# Mutating a minibinder against a YhcH/YjgK/YiaL family protein

Target, a YhcH/YjgK/YiaL family protein from Lactobacillales: MELYDMNHLTYTDRQALHRVTAYLKTHDISEDEPGNHPIEEGFFYNVIAYDTTTPDQRVWESHRDYIDIHVPIEGKERIAHNFIAHMTLGDYDPGDDFQASEGPAQSELIIAPGQILVLDREDVHKTGLIVDKSQSIKKAVFKVKYD

Starting minibinder, 75 residues: MSKIEELEKEIRKLLEELASIDKALFLKVVSGGIDEEAAEKFYDLFLKETDVDITYEEFKKLMKKARKKFREEYS

A model of the two together, with the target as the first chain:
Amino acid sequence: MELYDMNHLTYTDRQALHRVTAYLKTHDISEDEPGNHPIEEGFFYNVIAYDTTTPDQRVWESHRDYIDIHVPIEGKERIAHNFIAHMTLGDYDPGDDFQASEGPAQSELIIAPGQILVLDREDVHKTGLIVDKSQSIKKAVFKVKYD
Amino acid sequence: MSKIEELEKEIRKLLEELASIDKALFLKVVSGGIDEEAAEKFYDLFLKETDVDITYEEFKKLMKKARKKFREEYS
């Protein structure tokens, strides 16, 4: 799990992050409609808008084929995290690149506009959690295929 | 909105509520492949809540679509 401040990015060899930041330099996504936005094979984003809620309304999830890169556009959310080895895993759905799980949070973080969060295969995450009180959020979740 | 799109939306709406109604069933429905026992329980709940005339096989197809959108929209 890697959290970056877009205004103070340090050097990184993370190619998936570089693809996303390069795209953002030439594209203003702030007004994009919710839904799927293809870029090229193995690289797309979903624009997502919802109100933050309680942990019991959300699902622990992980992915195998794509790296998740979360780019907040509006509002703040709390994201719970654990390592996949600590979780009780459900079945993997290869069609949607989706695996649900159950278990405790190891850590939590808050993401807001100006930050980028990178989630790998080992990063089981529960998103959309309340910070102080429920609020409307908008974000882009970029999907970058491994290799 | 087509009748198929309306049915998918109704199933997705019930899926969003399912975490509060029956958390164990919710987790089985949103996870992995299709658990037939969980899918049958969710179908029975959907018929009870909506009185919609739909077969189990039609429901399963729409349930797969509904949970795909749920997974995408609540990432």

The target's site combined strand residues, including Tyr50 and Lys139, with a loop carrying Gln57, Arg58 and Val59 and an acidic loop carrying Asp91, Asp93, Asp96 and Phe98. The binder's helix 2 lay against target Val59, and the following loop hydrogen-bonded to target Asp91. Its helix 4 ran past the acidic loop toward the strands.

All structures and outcomes here were computed, and no affinity was measured.

## Trial 1

Once asparagine in place of Arg71 and valine in place of Tyr74 were in the binder, predicted affinity was far lower. Arg71 had formed salt bridges with target Asp93 and Asp96 and rested on Phe98, while Tyr74 had lain against target Tyr50 and Arg58. The variant could not be placed reliably, plausibly because helix 4 lost charge and bulk together.

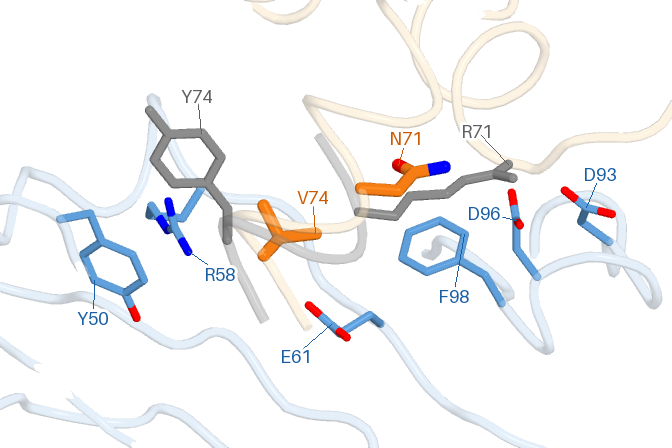
Valine in place of Tyr74 and asparagine in place of Arg71 (old side chains gray, new orange), with target Tyr50, Arg58, Asp93, Asp96 and Phe98 in blue. Here and below, any dashes link polar atoms that lie close in one sampled model; some don't hold up in repeat predictions, and the text doesn't count them.

## Trial 2

Where methionine was put in place of both Glu73 and Tyr74, predicted affinity climbed, and the pair was carried forward. Glu73 had only grazed target Ile48 and Tyr50, whereas Met73 settled against target Pro34. Met74 gave up target Tyr50 but kept the packing and backbone hydrogen bond with Arg58. Flexible, nonpolar side chains may have suited this end of helix 4, though neither mutation was isolated.

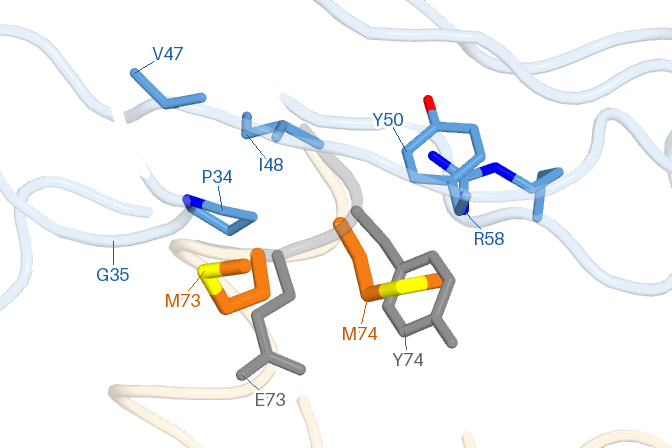
Methionine in place of Glu73 and Tyr74, with target Pro34, Ile48, Tyr50 and Arg58.

## Trial 3

The sequence containing phenylalanine in place of Ser20 and tyrosine in place of Arg71 was predicted to bind far more loosely than the best design so far. No dependable complex emerged. Phenylalanine could not supply Ser20's side-chain hydrogen bonding near target Gln57, and neutral tyrosine could not form salt bridges with target Asp93 and Asp96.

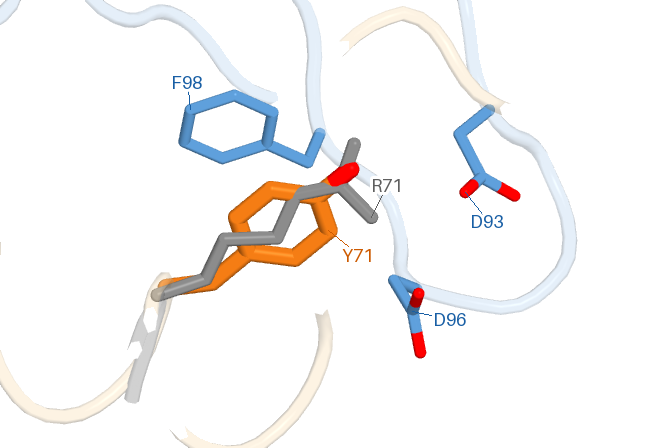
Tyrosine in place of Arg71, with target Asp93, Asp96 and Phe98.

## Trial 4

A variant with glutamine in place of Gly33 and asparagine in place of Lys68 was built from the best design so far, and was the weaker predicted binder. Gln33 leaned on target Asp91, but neighbouring binder Gly32 lost its backbone hydrogen bond to that residue. The shorter Asn68 hardly reached target Asp96. Lost loop flexibility, lost positive charge or both may have been responsible.

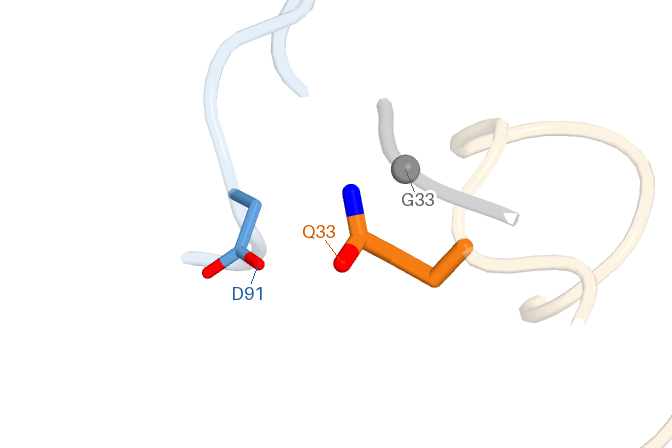
Glutamine in place of Gly33, with target Asp91.

## Trial 5

Given histidine in place of Lys23 and tyrosine in place of Arg71, the modelled complex was far less stable. Lys23, in helix 2, had hydrogen-bonded to the backbone of target Asp56. The binder's position became uncertain, as in trial 3, casting suspicion on the shared loss of Arg71 beside the target's aspartates.

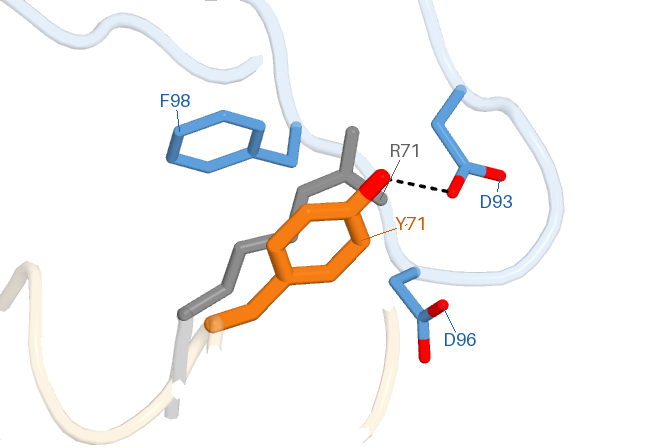
Tyrosine in place of Arg71, beside target Asp93, Asp96 and Phe98.

## Trial 6

Once the binder had asparagine in place of Lys23, alanine in place of Ser31 and glutamine in place of Glu72, predicted affinity was higher, and all three were kept. Asn23 hydrogen-bonded to target Gln57, Ala31 made nonpolar contact with target Val59, and Gln72 stayed peripheral. The binder shifted: its Leu27 took over from Phe26 against target Val59, its Gly33 inherited the backbone bond to target Asp91, and its Arg67 lost a salt bridge to target Asp93. Helix 2 may have become better seated.

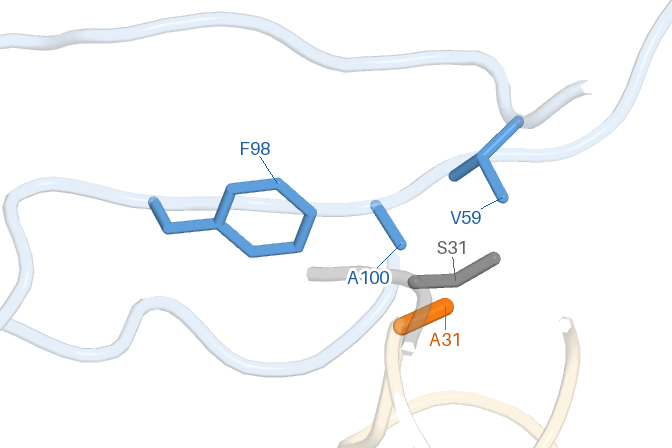
Alanine in place of Ser31, with the old binder overlaid on the new pose near target Val59, Phe98 and Ala100.

## Trial 7

Where asparagine stood in place of Lys68, leucine in place of Arg71 and valine in place of Met74, predicted affinity fell steeply, leaving no trustworthy placement. The mutations removed positive charges facing target Asp93 and Asp96. They also put a short, branched residue, generally a poor helix former, where Met74 had reached target Val59.

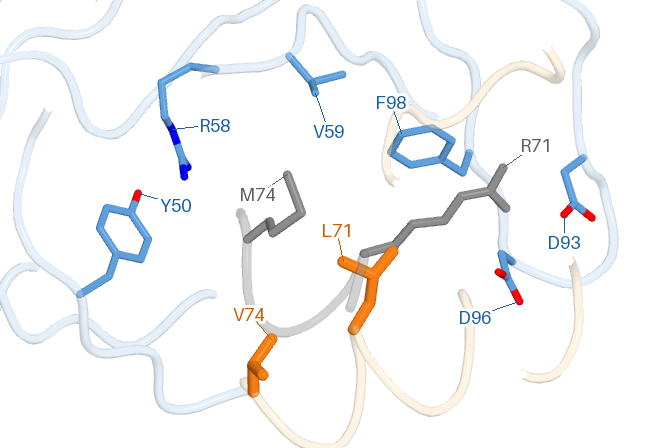
Valine in place of Met74 and leucine in place of Arg71, overlaid on the earlier pose near target Arg58, Val59, Asp93 and Asp96.

## Trial 8

The sequence containing histidine in place of both Lys64 and Lys68 was predicted to bind more loosely. Yet His64 gained a hydrogen bond to target Asp93, and His68 to target Asp96. Because histidine is mostly uncharged at neutral pH, these bonds may not have repaid the lost attraction between helix 4 and the acidic loop.

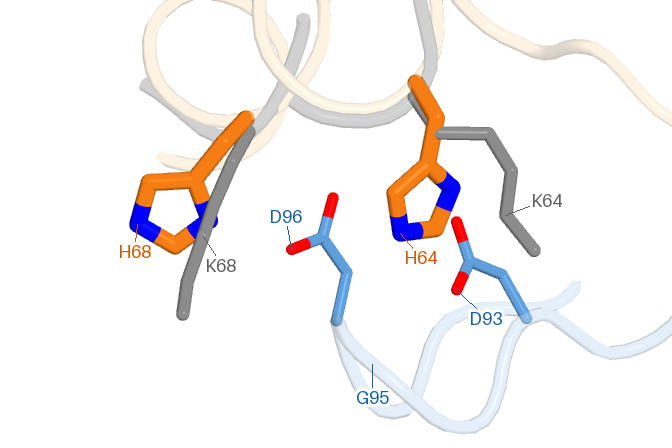
Histidine in place of Lys64 and Lys68, with target Asp93, Gly95 and Asp96.

## Trial 9

A variant built with asparagine in place of Lys68, methionine in place of Arg71 and glutamine in place of Ser75 was by far the weaker predicted binder. It sat differently, with Met71 on target Ile48, away from the aspartates. The terminal Gln75 hydrogen-bonded to target Tyr50, Thr127 and Lys139, which apparently could not compensate for the missing salt bridges.

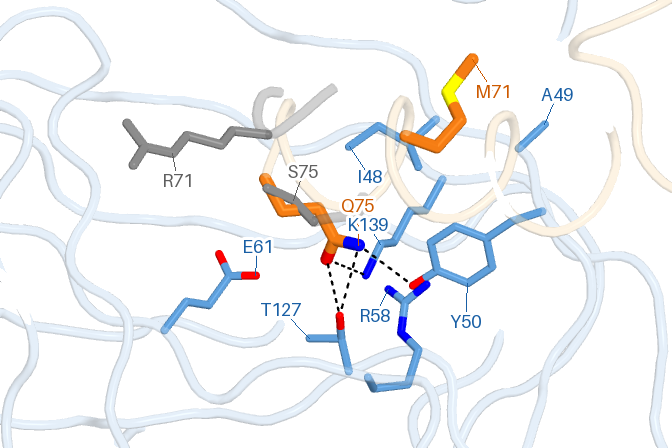
Glutamine in place of Ser75 and methionine in place of Arg71, with target Ile48, Tyr50, Thr127 and Lys139.

## Trial 10

When the binder acquired glutamate in place of Asp44 and valine in place of Arg67, the modelled complex was about as stable as before, and the pair was not adopted. Neither position consistently touched the target, before or after. The pose shifted, with binder Ala19 and Ser20 engaging target Gln57 as Leu27 and Ala31 left target Val59, perhaps an even trade.

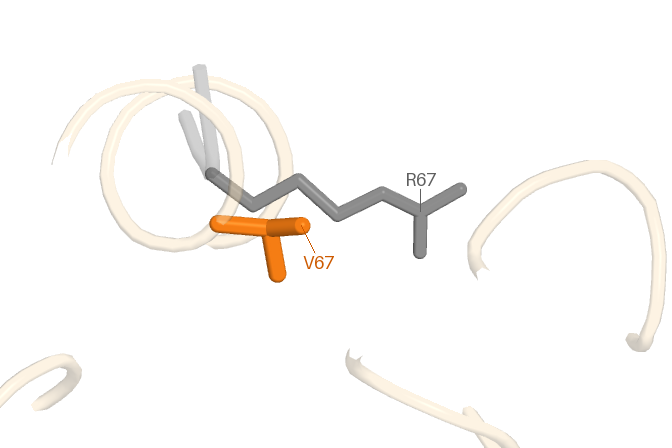
Valine in place of Arg67, with no target residue near enough to draw.

## Trial 11

Once tyrosine in place of Ile34, tryptophan in place of Met73 and isoleucine in place of Met74 were present, predicted affinity was far lower. No convincing arrangement remained, even with Arg71 intact. Ile34 had nestled against target Gly90, Ser101 and Glu102, and Met73 against target Gly35 and Ile48. Large rings may have crowded these spots, or branching at position 74 may have disturbed helix 4.

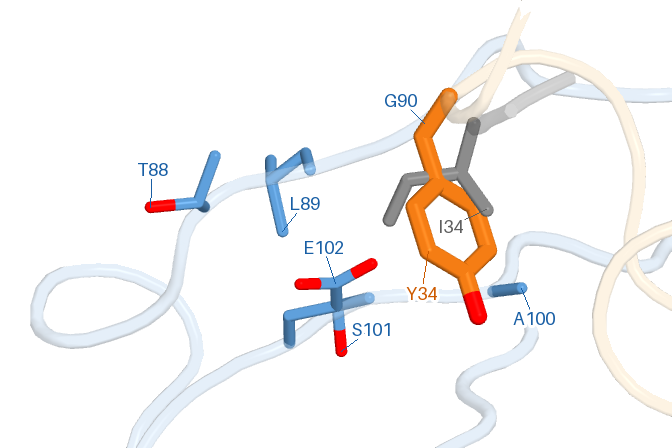
Tyrosine in place of Ile34, with target Gly90, Ala100, Ser101 and Glu102.

## Trial 12

Where valine was put in place of Asn23, arginine in place of Lys68 and glutamate in place of Arg71, predicted affinity dropped sharply. The binding geometry was unresolved, but Glu71 would probably have repelled target Asp93 and Asp96, and valine lacked a polar side chain for target Gln57. Arginine at position 68 did not rescue the combination.

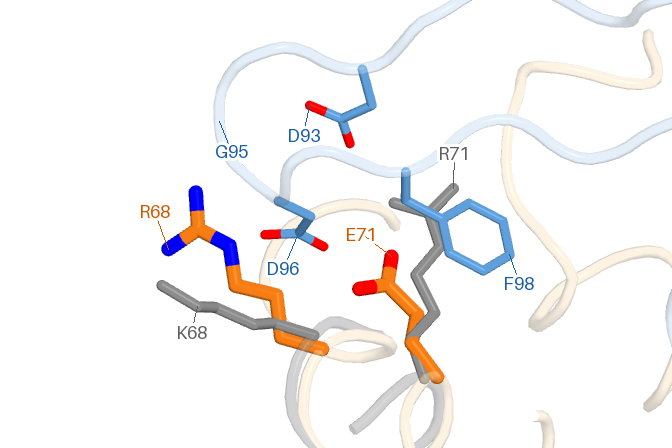
Glutamate in place of Arg71 and arginine in place of Lys68, overlaid on the earlier pose near target Asp93, Asp96 and Phe98.

## Trial 13

The sequence containing phenylalanine in place of Leu14 and isoleucine in place of Val30 was predicted to bind about as tightly, and was set aside. Position 14 stayed clear of the target. The longer Ile30 reached target Val59 while binder Leu27 and Ala31 lost it, so nonpolar contact seemed merely redistributed along helix 2.

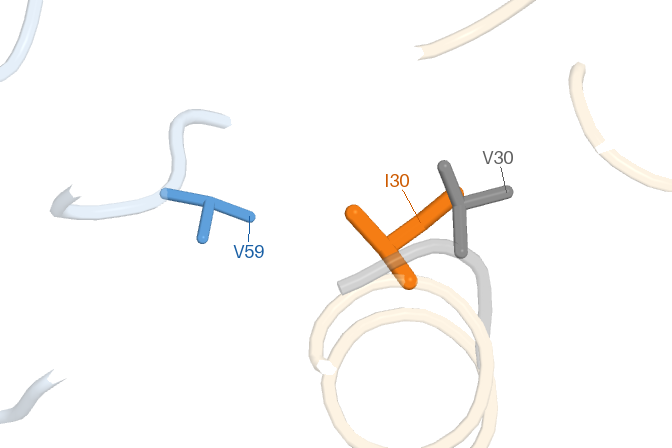
Isoleucine in place of Val30, with target Val59.

## Trial 14

Built from the best design so far, the variant with leucine in place of Ala31 and glutamine in place of Met74 was the weaker predicted binder. Both new side chains engaged target Arg58, but Gln74 lacked methionine's contact with target Val59. Binder Gly33 also lost its backbone bond to target Asp91, possibly because the bulkier Leu31 displaced the adjoining loop.

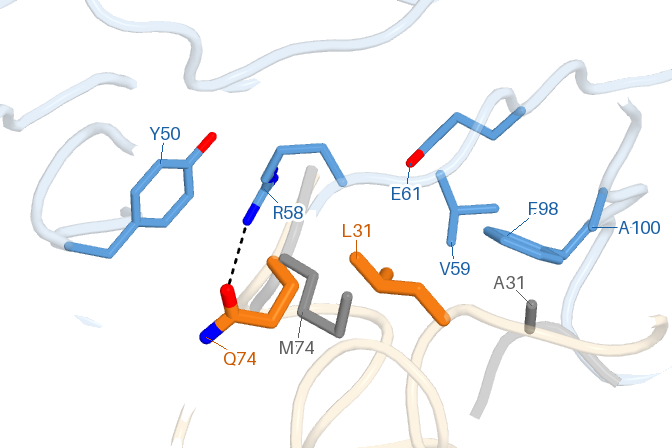
Glutamine in place of Met74 and leucine in place of Ala31, with target Tyr50, Arg58, Val59 and Phe98.

## Trial 15

Given arginine in place of Lys68 and tyrosine in place of Met74, the modelled complex was less stable. Arg68 added a salt bridge to target Asp96, while Tyr74 rested on target Arg58 instead of Val59. Together with trial 2, this suggested a preference for methionine at position 74, although Arg68 could have contributed.

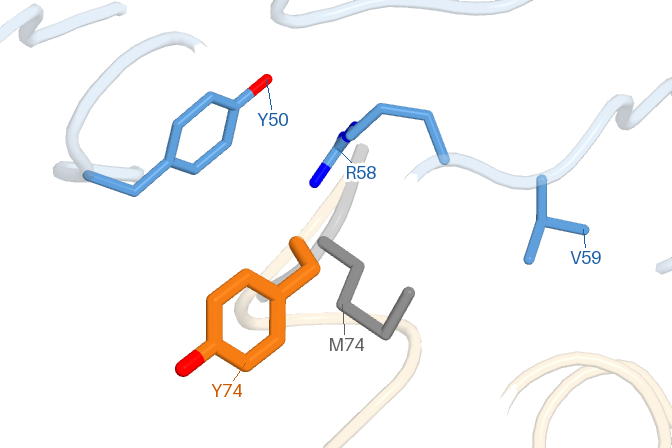
Tyrosine in place of Met74, with target Tyr50, Arg58 and Val59.

## Trial 16

Once tyrosine in place of Arg12 and lysine in place of Glu40 were in the sequence, predicted affinity was higher, and both were carried forward. These positions, in helices 1 and 3, made no lasting contact with the target. Binder Ser75 gained a backbone hydrogen bond to target Thr127 and Ile34 left target Ser101 and Glu102, but the contacts did not clearly explain the improvement.

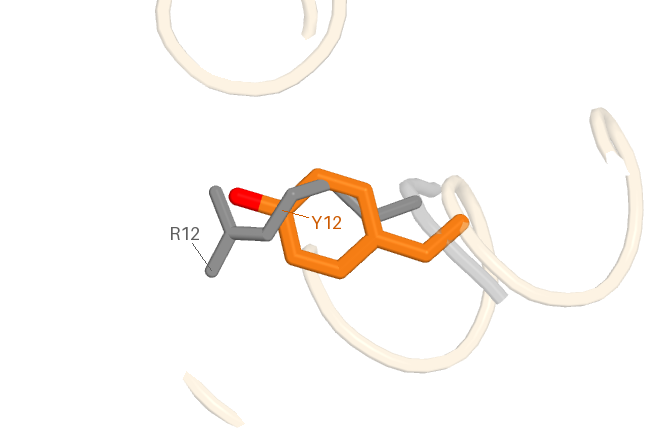
Tyrosine in place of Arg12, with no target residue near enough to draw.

## Trial 17

Where lysine stood in place of Glu6 and valine in place of Arg67, predicted affinity was roughly preserved, and the best design so far was unchanged. Position 6 lay off the interface, and Arg67 had only brushed target Asp96. As in trial 10, this arginine appeared dispensable.

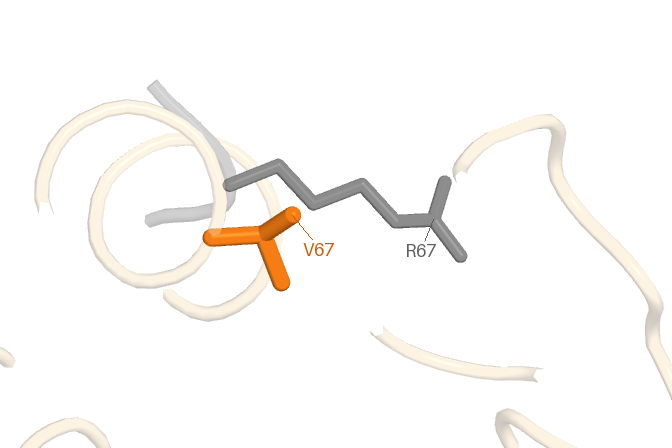
Valine in place of Arg67, with no target residue in view.

## Trial 18

The sequence containing alanine in place of both Val52 and Ile54 was predicted to bind more tightly, and was kept. Neither loop position engaged the target before or after. Elsewhere, binder Asn23 and Leu27 lost packing against target Gln57 and Arg58, respectively, so the contacts left the gain unexplained.

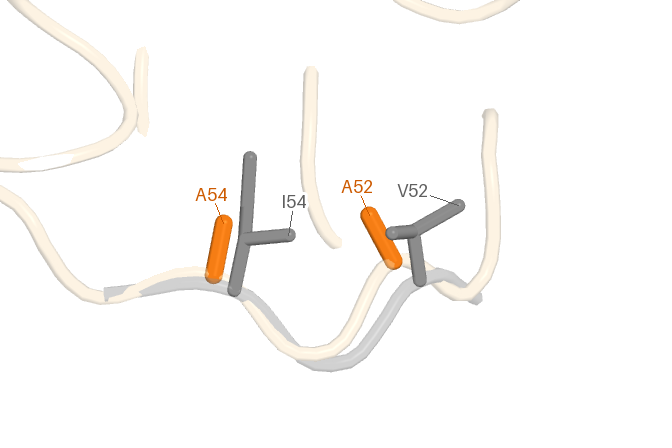
Alanine in place of Val52 and Ile54, with no target residue in view.

## The overall best design

The design from trial 18, which also carried the mutations of trials 2, 6 and 16, was the best overall. It had a confidently modelled interface and was predicted to bind far better than the start.

Final sequence: MSKIEELEKEIYKLLEELASIDNALFLKVVAGGIDEEAAKKFYDLFLKETDADATYEEFKKLMKKARKKFRQMMS

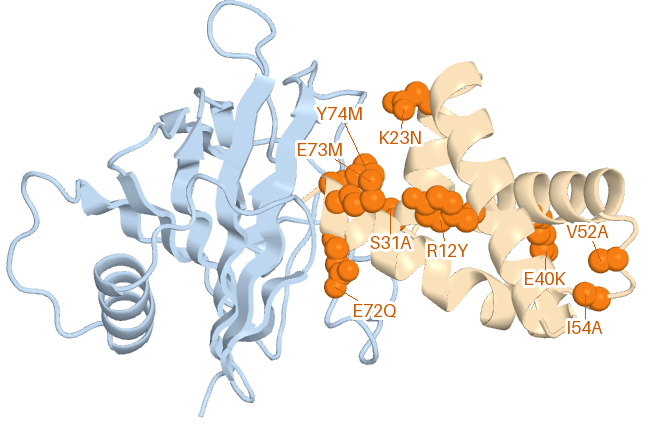
The whole final complex, with the target pale blue, the binder pale orange and side chains that differ from the start as orange spheres.

## What this target wants from a binder

The predictions most clearly favored arginine at binder position 71, whose long, positive side chain bridged target Asp93 and Asp96 while resting on Phe98. Every variant lacking it fared far worse, although each carried other mutations. With the same caveat, they favored Lys68 beside target Asp96 and flexible Met74, whose backbone bonded to target Arg58. The backbone of binder Ser75 held target Tyr50 and Lys139.

Around target Val59, the predictions favored modest nonpolar side chains, the binder's Leu27 and Ala31. In the following loop, Gly33 offered its backbone to target Asp91, and Ile34 lay against target Ala100. Mutations away from the interface also helped, for unclear reasons.

The predictions disfavored combinations that removed positive charge at binder positions 68 or 71, enlarged positions 31, 33 or 34, or put branched, polar or aromatic residues in place of Met74. Added hydrogen bonds or salt bridges did not rescue such variants.